Engineer: The target is a cyanobacterial DUF433 domain-containing protein: MKRDSNMARLSDRTADACIAGTRIPVWVLVNARSNLGISESQLLYDYPTLTAIDLANAWIYAQVNPEEIATAIQENEAD

The starting binder is a nanobody: QLQLVESGGGLVQAGGSLRLSCTASGFTGSMGWFRQGPGKEREFVASIRWSGGSTYYADSVKGRFTISRDNAKNTLYLQMNSLKSEDTAVYYCAASRLSLRTLIDYSDLYGYWGKGTRVTVSS

The predicted pose of the binder on its target:
């Protein structure tokens, strides 16, 4: 799943699943779409290193790992 | 789309001060400063969250630089004191729609970037 969807952990130390070749975590993209209402076209504009295929792979990852993604979003929102 | 315009760069002698400004055209959840020296990778300098105003600094600038924002003017500031030659860089204003508390030094998480303002510190 992670291997199949171009997800990776970068050589930088992060716990979060990221789009391979970037340091953009899947939870960032999910939070933007689901909680902030940012469209897919807006995401591609906001993060020009991403492709539509990267977004599709991020959505599949989130469908398979919903608790991981929800926890990461909640952790970033904590003060 | 959200645009960021930096100003305030220039030539200054070591030990001097400069104040950088960055005006945003709309709402941001986090704003920050990154810099890139000649032949170096871009590095994190400082960031500030919209909510609560929490600030974060790279170790190399703590105590010398102060980040602040004026939400009424949509403007981010970086007050740079006790400048050193290693502070010479192009300084970029960056923003995210998210109010980042973690991974604040990951440039990939800032989707909006200014064109940069050059700071040269002479000895």
């Amino acid at each position: 799943m992670k291997r199949d969807s171009n997800m990776a952990r970068l050589s930088d130390r992060t716990a979060d699943a990221c789009i391979a070749g970037t340091r953009i975590p899947v939870w960032v993209l999910v939070n933007a779409r689901s909680n902030l209402g940012i469209s897919e076209s807006q995401l591609l504009y906001d993060y020009p290193t991403l492709t539509a295929i990267d977004l599709a792979n991020a959505w599949i990852y989130a469908q398979v790992n919903p608790e991981e993604i929800a926890t990461a979003i909640q952790e970033n929102e904590a003060d | 789309q959200l645009q960021l315009v930096e100003s305030g760069g220039g030539l200054v002698q070591a030990g001097g001060s400069l104040r950088l400004s960055c005006t945003a055209s709309g709402f941001t959840g986090s704003m920050g400063w990154f810099r890139q020296g000649p032949g170096k990778e871009r590095e994190f300098v400082a960031s500030i969250r919209w909510s609560g105003g929490s600030t974060y600094y790279a170790d190399s600038v703590k105590g010398r630089f102060t980040i602040s924002r004026d939400n009424a003017k949509n403007t981010l500031y970086l007050q740079m004191n006790s400048l050193k030659s290693e502070d010479t860089a192009v300084y970029y204003c960056a923003a995210s729609r998210l109010s980042l508390r973690t991974l604040i030094d990951y440039s990939d998480l800032y989707g909006y970037w200014g064109k940069g303002t050059r700071v040269t510190v002479s000895s």

How does it sit?

Analyst: All structures and binding effects here are computed estimates, untested by experiment. Numbering runs sequentially along each chain, without an antibody scheme.

The nanobody mainly uses its long third binding loop. Its Arg97 and Tyr112 meet target Asp46, its Leu98 and Leu109 cover target Val28, and its Arg101 and Thr102 hydrogen-bond around target Asn76. Its Tyr106 and Asp108 lie against target Arg23. Outside that loop, binder Arg49 pairs with target Asp79.

Engineer: How would binding shift if the binder took on S99V, R101Q and T102E?

Analyst: Ser99 grazes target Asn76, Thr102 hydrogen-bonds to it, and Arg101 bonds to the backbone of target Glu75 and Ala78. Binding would likely weaken. No reliable pose emerges, but removing a positive charge and adding a negative one may suit this acidic stretch poorly.

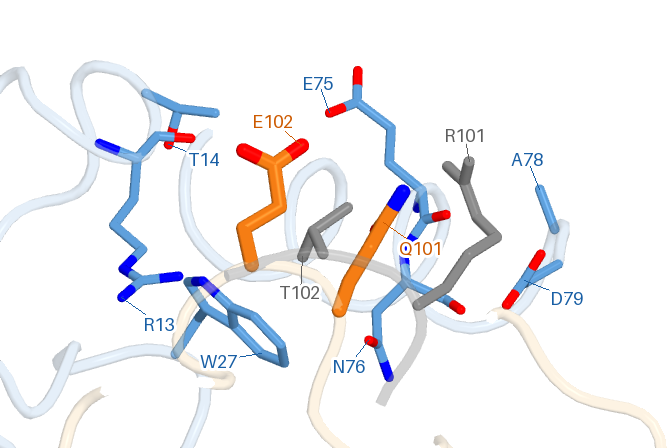
R101Q and T102E near target Glu75, Asn76 and Ala78, with old side chains gray, new ones orange and target residues blue. In every panel, a dashed line is a polar contact in that particular model; only those that persist from model to model count as bonds in the text.

Engineer: Is predicted binding diminished with R97L, D108Y and G111D?

Analyst: Arg97 forms a salt bridge with target Asp46, which Gly111 brushes, and Asp108 bonds to target Arg23's backbone. Yes, predicted binding is diminished. The pose is uncertain, though leucine cannot keep that bridge.

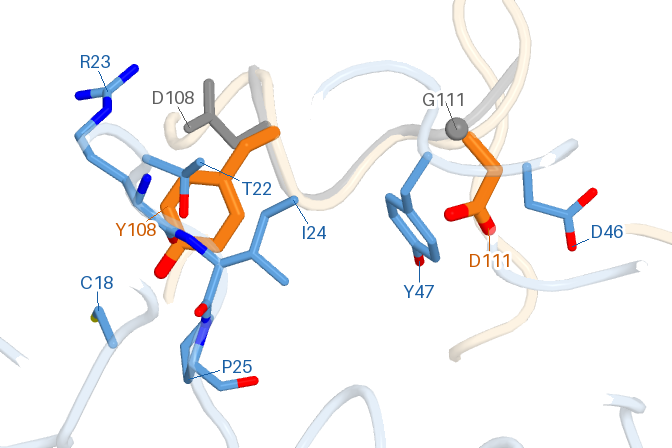
D108Y and G111D laid onto the earlier pose, near target Arg23 and Asp46.

Engineer: Is G111A predicted to give a stronger binder, a weaker one, or no change?

Analyst: Gly111 has only glancing contact with target Asp46. The prediction is a stronger binder, and this becomes the current lead. Ala111 rests against target Asp46 and Tyr47, so its methyl group probably fills a small gap. Binder Tyr106 and Tyr112 gain hydrogen bonds to target Arg23 and Gln42 respectively, while binder Asp108 loses its bond to the target backbone.

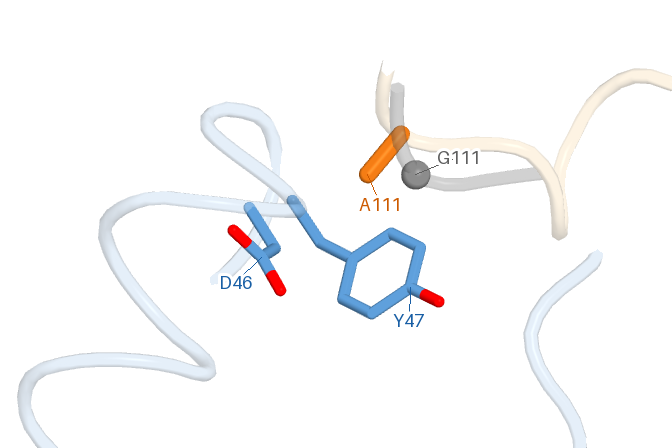
G111A beside target Asp46 and Tyr47.

Engineer: What would you anticipate from S54L, T102V and L109V?

Analyst: Ser54 skims target Asp79, Thr102 lies against target Glu75 and Asn76, and Leu109 covers target Val28. I would expect a large decline. With no dependable pose, losing threonine's hydroxyl and leucine's reach are only possible causes.

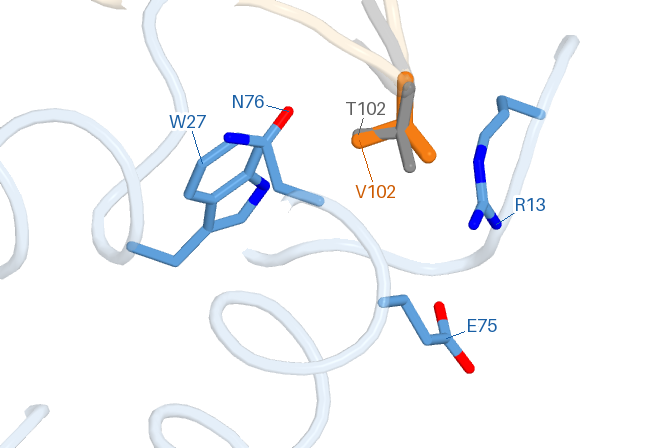
T102V near target Glu75 and Asn76.

Engineer: What happens with R49K, L103G and D105K?

Analyst: Arg49 pairs with target Glu77 and Asp79, Leu103 touches target Leu10 and Pro25, and Asp105 pairs with target Arg13. Modeled binding gets weaker. Lys49 keeps a bond to target Asn76's backbone, but those salt bridges and the leucine packing disappear, probably outweighing new contacts elsewhere with target Tyr47 and Val28.

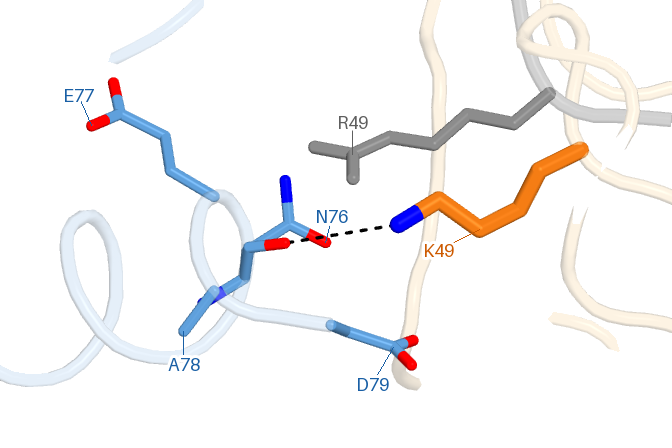
R49K near target Asn76, Glu77 and Asp79.

Engineer: Relative to the current lead, would S99T be expected to raise or lower binding?

Analyst: Ser99 bonds through its backbone to target Asn76. Binding would likely stay about the same, so the mutation is not kept. Threonine preserves that bond and adds one to target Glu77, perhaps gaining little because water competes for it.

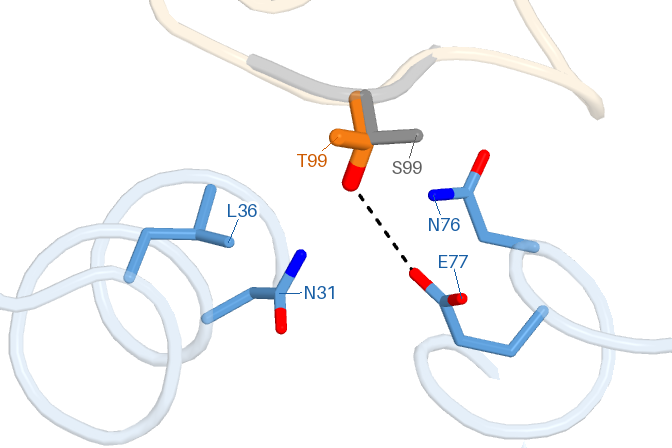
S99T near target Asn76 and Glu77.

Engineer: How would binding shift with L98T, T102S and Y106K?

Analyst: Leu98 nestles against target Val28, Ala32 and Leu36, Thr102 against target Glu75 and Asn76, and Tyr106 against target Leu10, Arg13 and Arg23. It would likely weaken sharply. No pose is convincing. Plausibly, threonine covers the hydrophobic patch poorly and the target's arginines repel lysine.

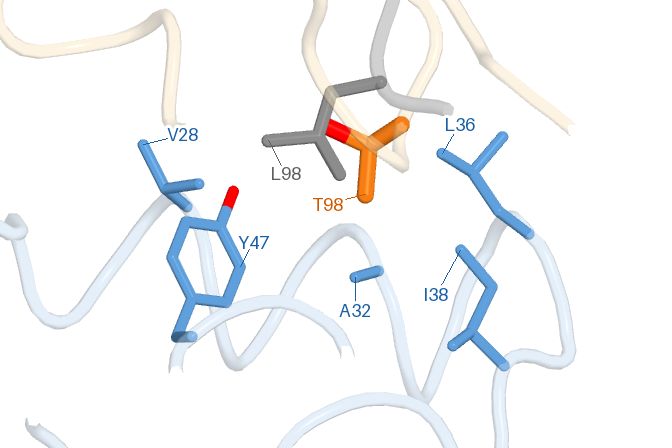
L98T near target Val28, Ala32 and Leu36.

Engineer: Is modeled binding diminished with R97L, T102S and D108Y?

Analyst: Arg97 pairs with target Asp46, Thr102 meets target Asn76, and Asp108 touches target Arg23. Yes, greatly, in the prediction. The placement is unresolved, but losing charges that complement the target could contribute.

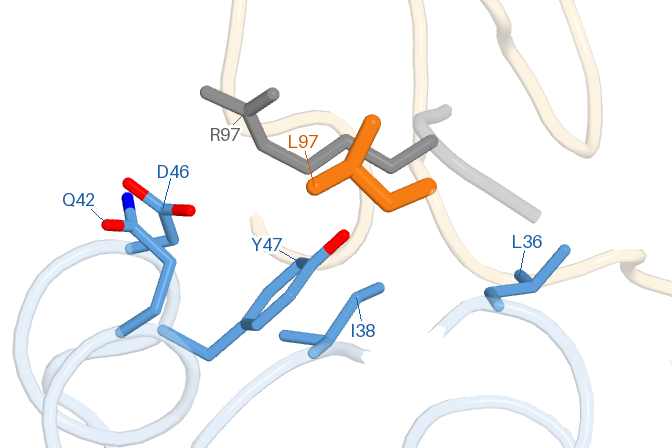
R97L near target Ile38, Gln42 and Asp46.

Engineer: Classify S54Q, R101V and L109W together: is predicted binding stronger, weaker or unchanged?

Analyst: Ser54 grazes target Asp79, Arg101 bonds to the target backbone at Glu75 and Ala78, and Leu109 touches target Val28. Predicted binding is much weaker, with no trustworthy pose. Valine cannot make arginine's side-chain hydrogen bonds and tryptophan may be too bulky, but their effects cannot be separated.

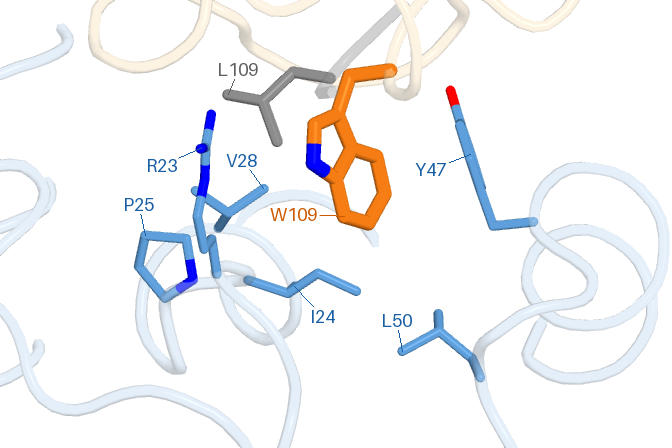
L109W near target Pro25, Val28 and Tyr47.

Engineer: What would you anticipate from T102S alone?

Analyst: Thr102 sits against target Glu75 and Asn76, with a backbone bond to the latter. I would expect a decline. Ser102 trades these contacts for a backbone bond to target Arg13, and binder Arg101 loses its packing against target Ala78. Threonine's methyl may help seat this part of the loop.

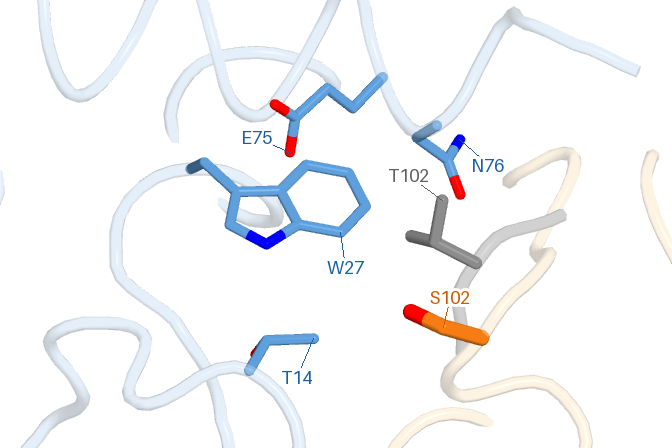
T102S near target Trp27, Glu75 and Asn76.

Engineer: What happens if we go with T102K?

Analyst: It replaces the same threonine at target Glu75 and Asn76. Predicted binding gets weaker. Lysine keeps those contacts, reaches target Trp27 and forms salt bridges with target Asp16 and Glu75, so the contacts do not explain the result. Confining a flexible, charged side chain may cost more than it returns.

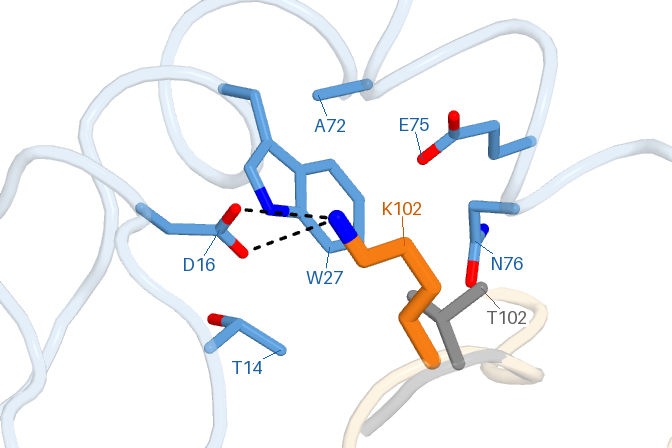
T102K near target Asp16, Trp27 and Glu75.

Engineer: Would R49S, L109A and Y112N be expected to raise or lower binding?

Analyst: Arg49 pairs with target Glu77 and Asp79, Leu109 covers target Val28, and Tyr112 hydrogen-bonds to target Gln42 and Asp46. Lower it substantially, most likely. The design finds no clear placement, perhaps because the shorter side chains fall short of their partners.

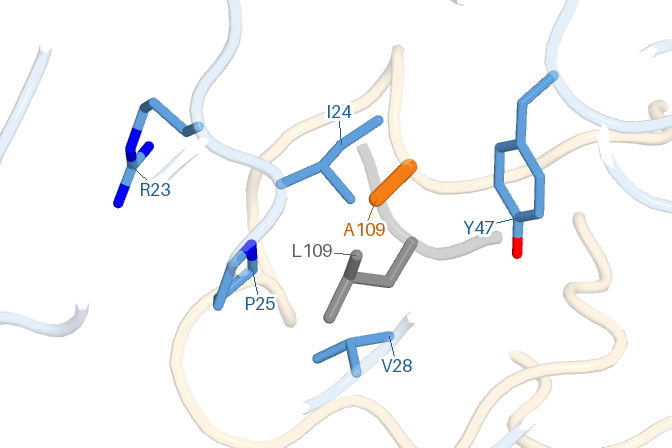
L109A near target Val28 and Tyr47.

Engineer: How would binding shift with R97H?

Analyst: Arg97 lies along target Ile38 and Gln42 and pairs with target Asp46. It would probably weaken greatly. Histidine touches target Ile38 and Tyr47, but its link to Asp46 is now a hydrogen bond, and binder Tyr112 loses its bond to target Gln42. Histidine is shorter and mostly neutral, suggesting that reach and charge matter here.

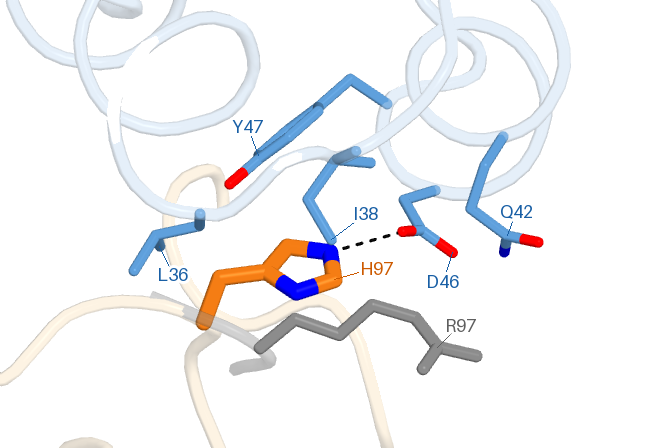
R97H near target Ile38, Asp46 and Tyr47.

Engineer: Is predicted binding diminished with G52R, R97L and A111L?

Analyst: Gly52 has no lasting contact, Arg97 pairs with target Asp46, and Ala111 fits against target Asp46 and Tyr47. Yes, computed binding falls steeply. No pose is reliable, but Leu97 lacks the charge and Leu111 may overfill alanine's space.

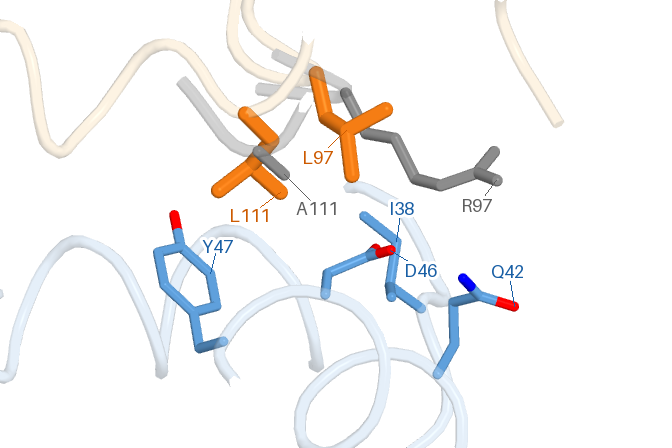
R97L and A111L near target Asp46 and Tyr47.

Engineer: Is computed binding stronger, weaker or unchanged with R49T, S54G and R97I?

Analyst: Arg49 pairs with target Glu77 and Asp79, Ser54 brushes the latter, and Arg97 pairs with target Asp46. Far weaker, by prediction. The pose is unsettled, possibly because both acidic patches lose their arginine partners.

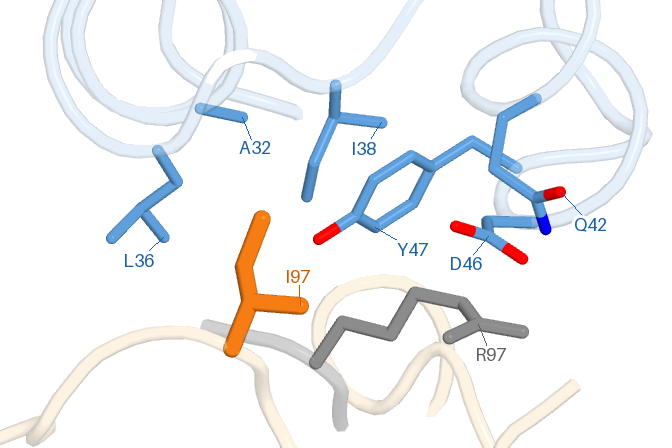
R97I near target Ile38, Gln42 and Asp46.

Engineer: What would you anticipate from Y106S?

Analyst: Tyr106 lies against target Leu10, Arg13 and Arg23, hydrogen-bonding to the last. I would expect a large decline. This mutation alone leaves no credible pose. Serine retains a hydroxyl, so the ring's broad surface and reach are probably what is missing.

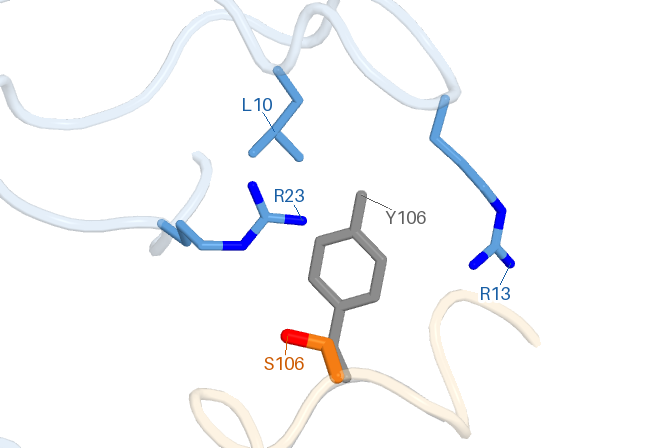
Y106S laid onto the earlier pose, near target Leu10, Arg13 and Arg23.

Engineer: What happens with L100H?

Analyst: Leu100 only skims target Asn76. Modeled binding gets much weaker. Histidine meets target Trp27, while binder Arg101 loses packing against target Asn76 and Ala78, and binder Thr102 loses its backbone bond to that asparagine. Leucine may therefore help by positioning its neighbors.

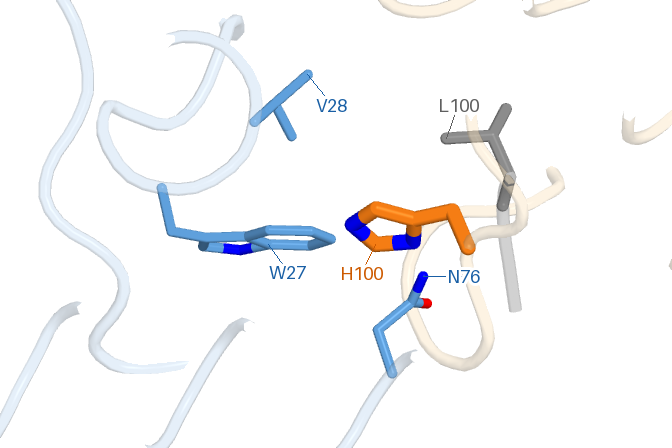
L100H near target Trp27, Val28 and Asn76.

Engineer: Would L103I be expected to raise or lower binding?

Analyst: Leu103 contacts target Leu10 and Pro25. Lower it sharply, most likely. Isoleucine keeps only the proline contact, and binder Tyr106 loses its hydrogen bond to target Arg23. Both side chains are hydrophobic and equal in size, so branching nearer the backbone probably spoils the fit.

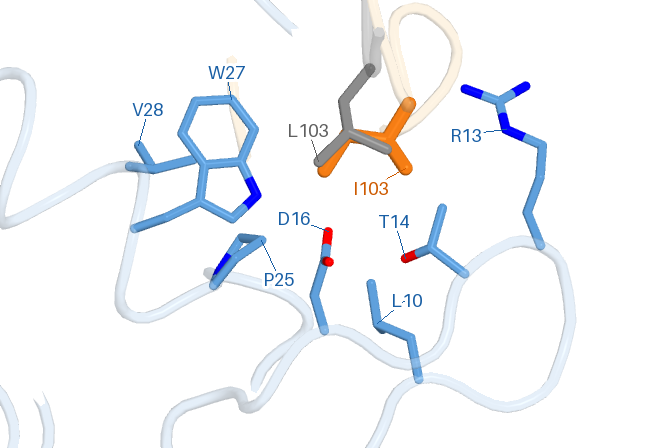
L103I near target Leu10 and Pro25.

Engineer: How would binding shift with G52S, S54R and S99T?

Analyst: Gly52 has no persistent partner, Ser54 grazes target Asp79, and Ser99's backbone bonds to target Asn76. It would probably strengthen, and this becomes the current lead. The contacts do not explain why: they are unchanged at these positions, while binder Arg49 loses its bridge to target Asp79 and binder Arg97 leaves target Ile38. Arg54 might attract the acidic tail from a distance, but no single mutation can be credited, and S99T alone makes little predicted difference.

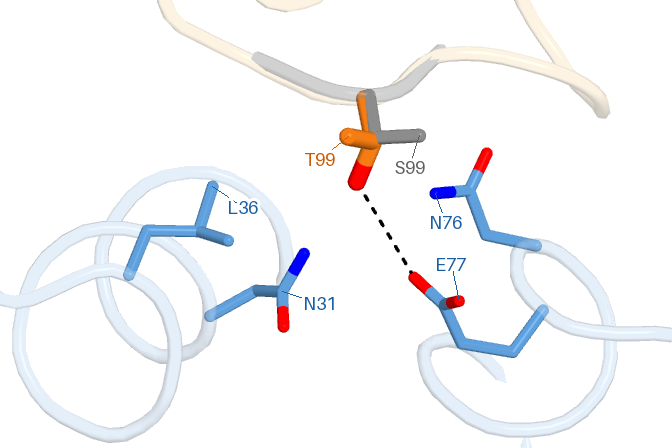
S99T near target Asn31, Asn76 and Glu77.

Engineer: Which design is best overall?

Analyst: The one carrying G52S, S54R, S99T and G111A. It is predicted to bind far better than the start, with moderate confidence in its interface: QLQLVESGGGLVQAGGSLRLSCTASGFTGSMGWFRQGPGKEREFVASIRWSSGRTYYADSVKGRFTISRDNAKNTLYLQMNSLKSEDTAVYYCAASRLTLRTLIDYSDLYAYWGKGTRVTVSS

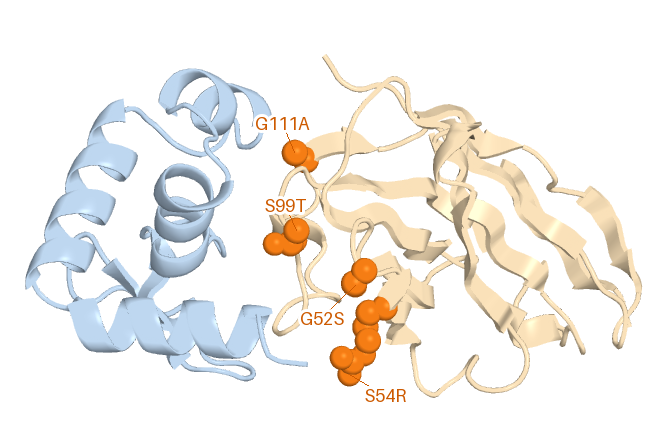
The whole final complex, target pale blue and binder pale orange, with side chains that differ from the start as orange spheres.

Engineer: What does this target want from a binder?

Analyst: The predictions favor complementary charges around a closely fitted loop. Single mutations support binder Arg97 at target Asp46, a small alanine at binder position 111 against target Asp46 and Tyr47, and the ring of binder Tyr106 against target Leu10 and Arg23. They also favor the binder's Leu100, compact Thr102 and Leu103, where shape seems important.

With less certainty, since they change only in combination, the models favor keeping binder Arg49 and Arg101 at the acidic tail, and binder Asp105 and Asp108 at target Arg13 and Arg23. The same goes for binder Leu98 and Leu109 on the hydrophobic patch, and binder Tyr112 hydrogen-bonding to target Gln42 and Asp46.

The predictions argue against removing those charges or trimming the packing side chains. They also warn against assuming that a conservative swap is harmless, or that extra salt bridges mean tighter predicted binding.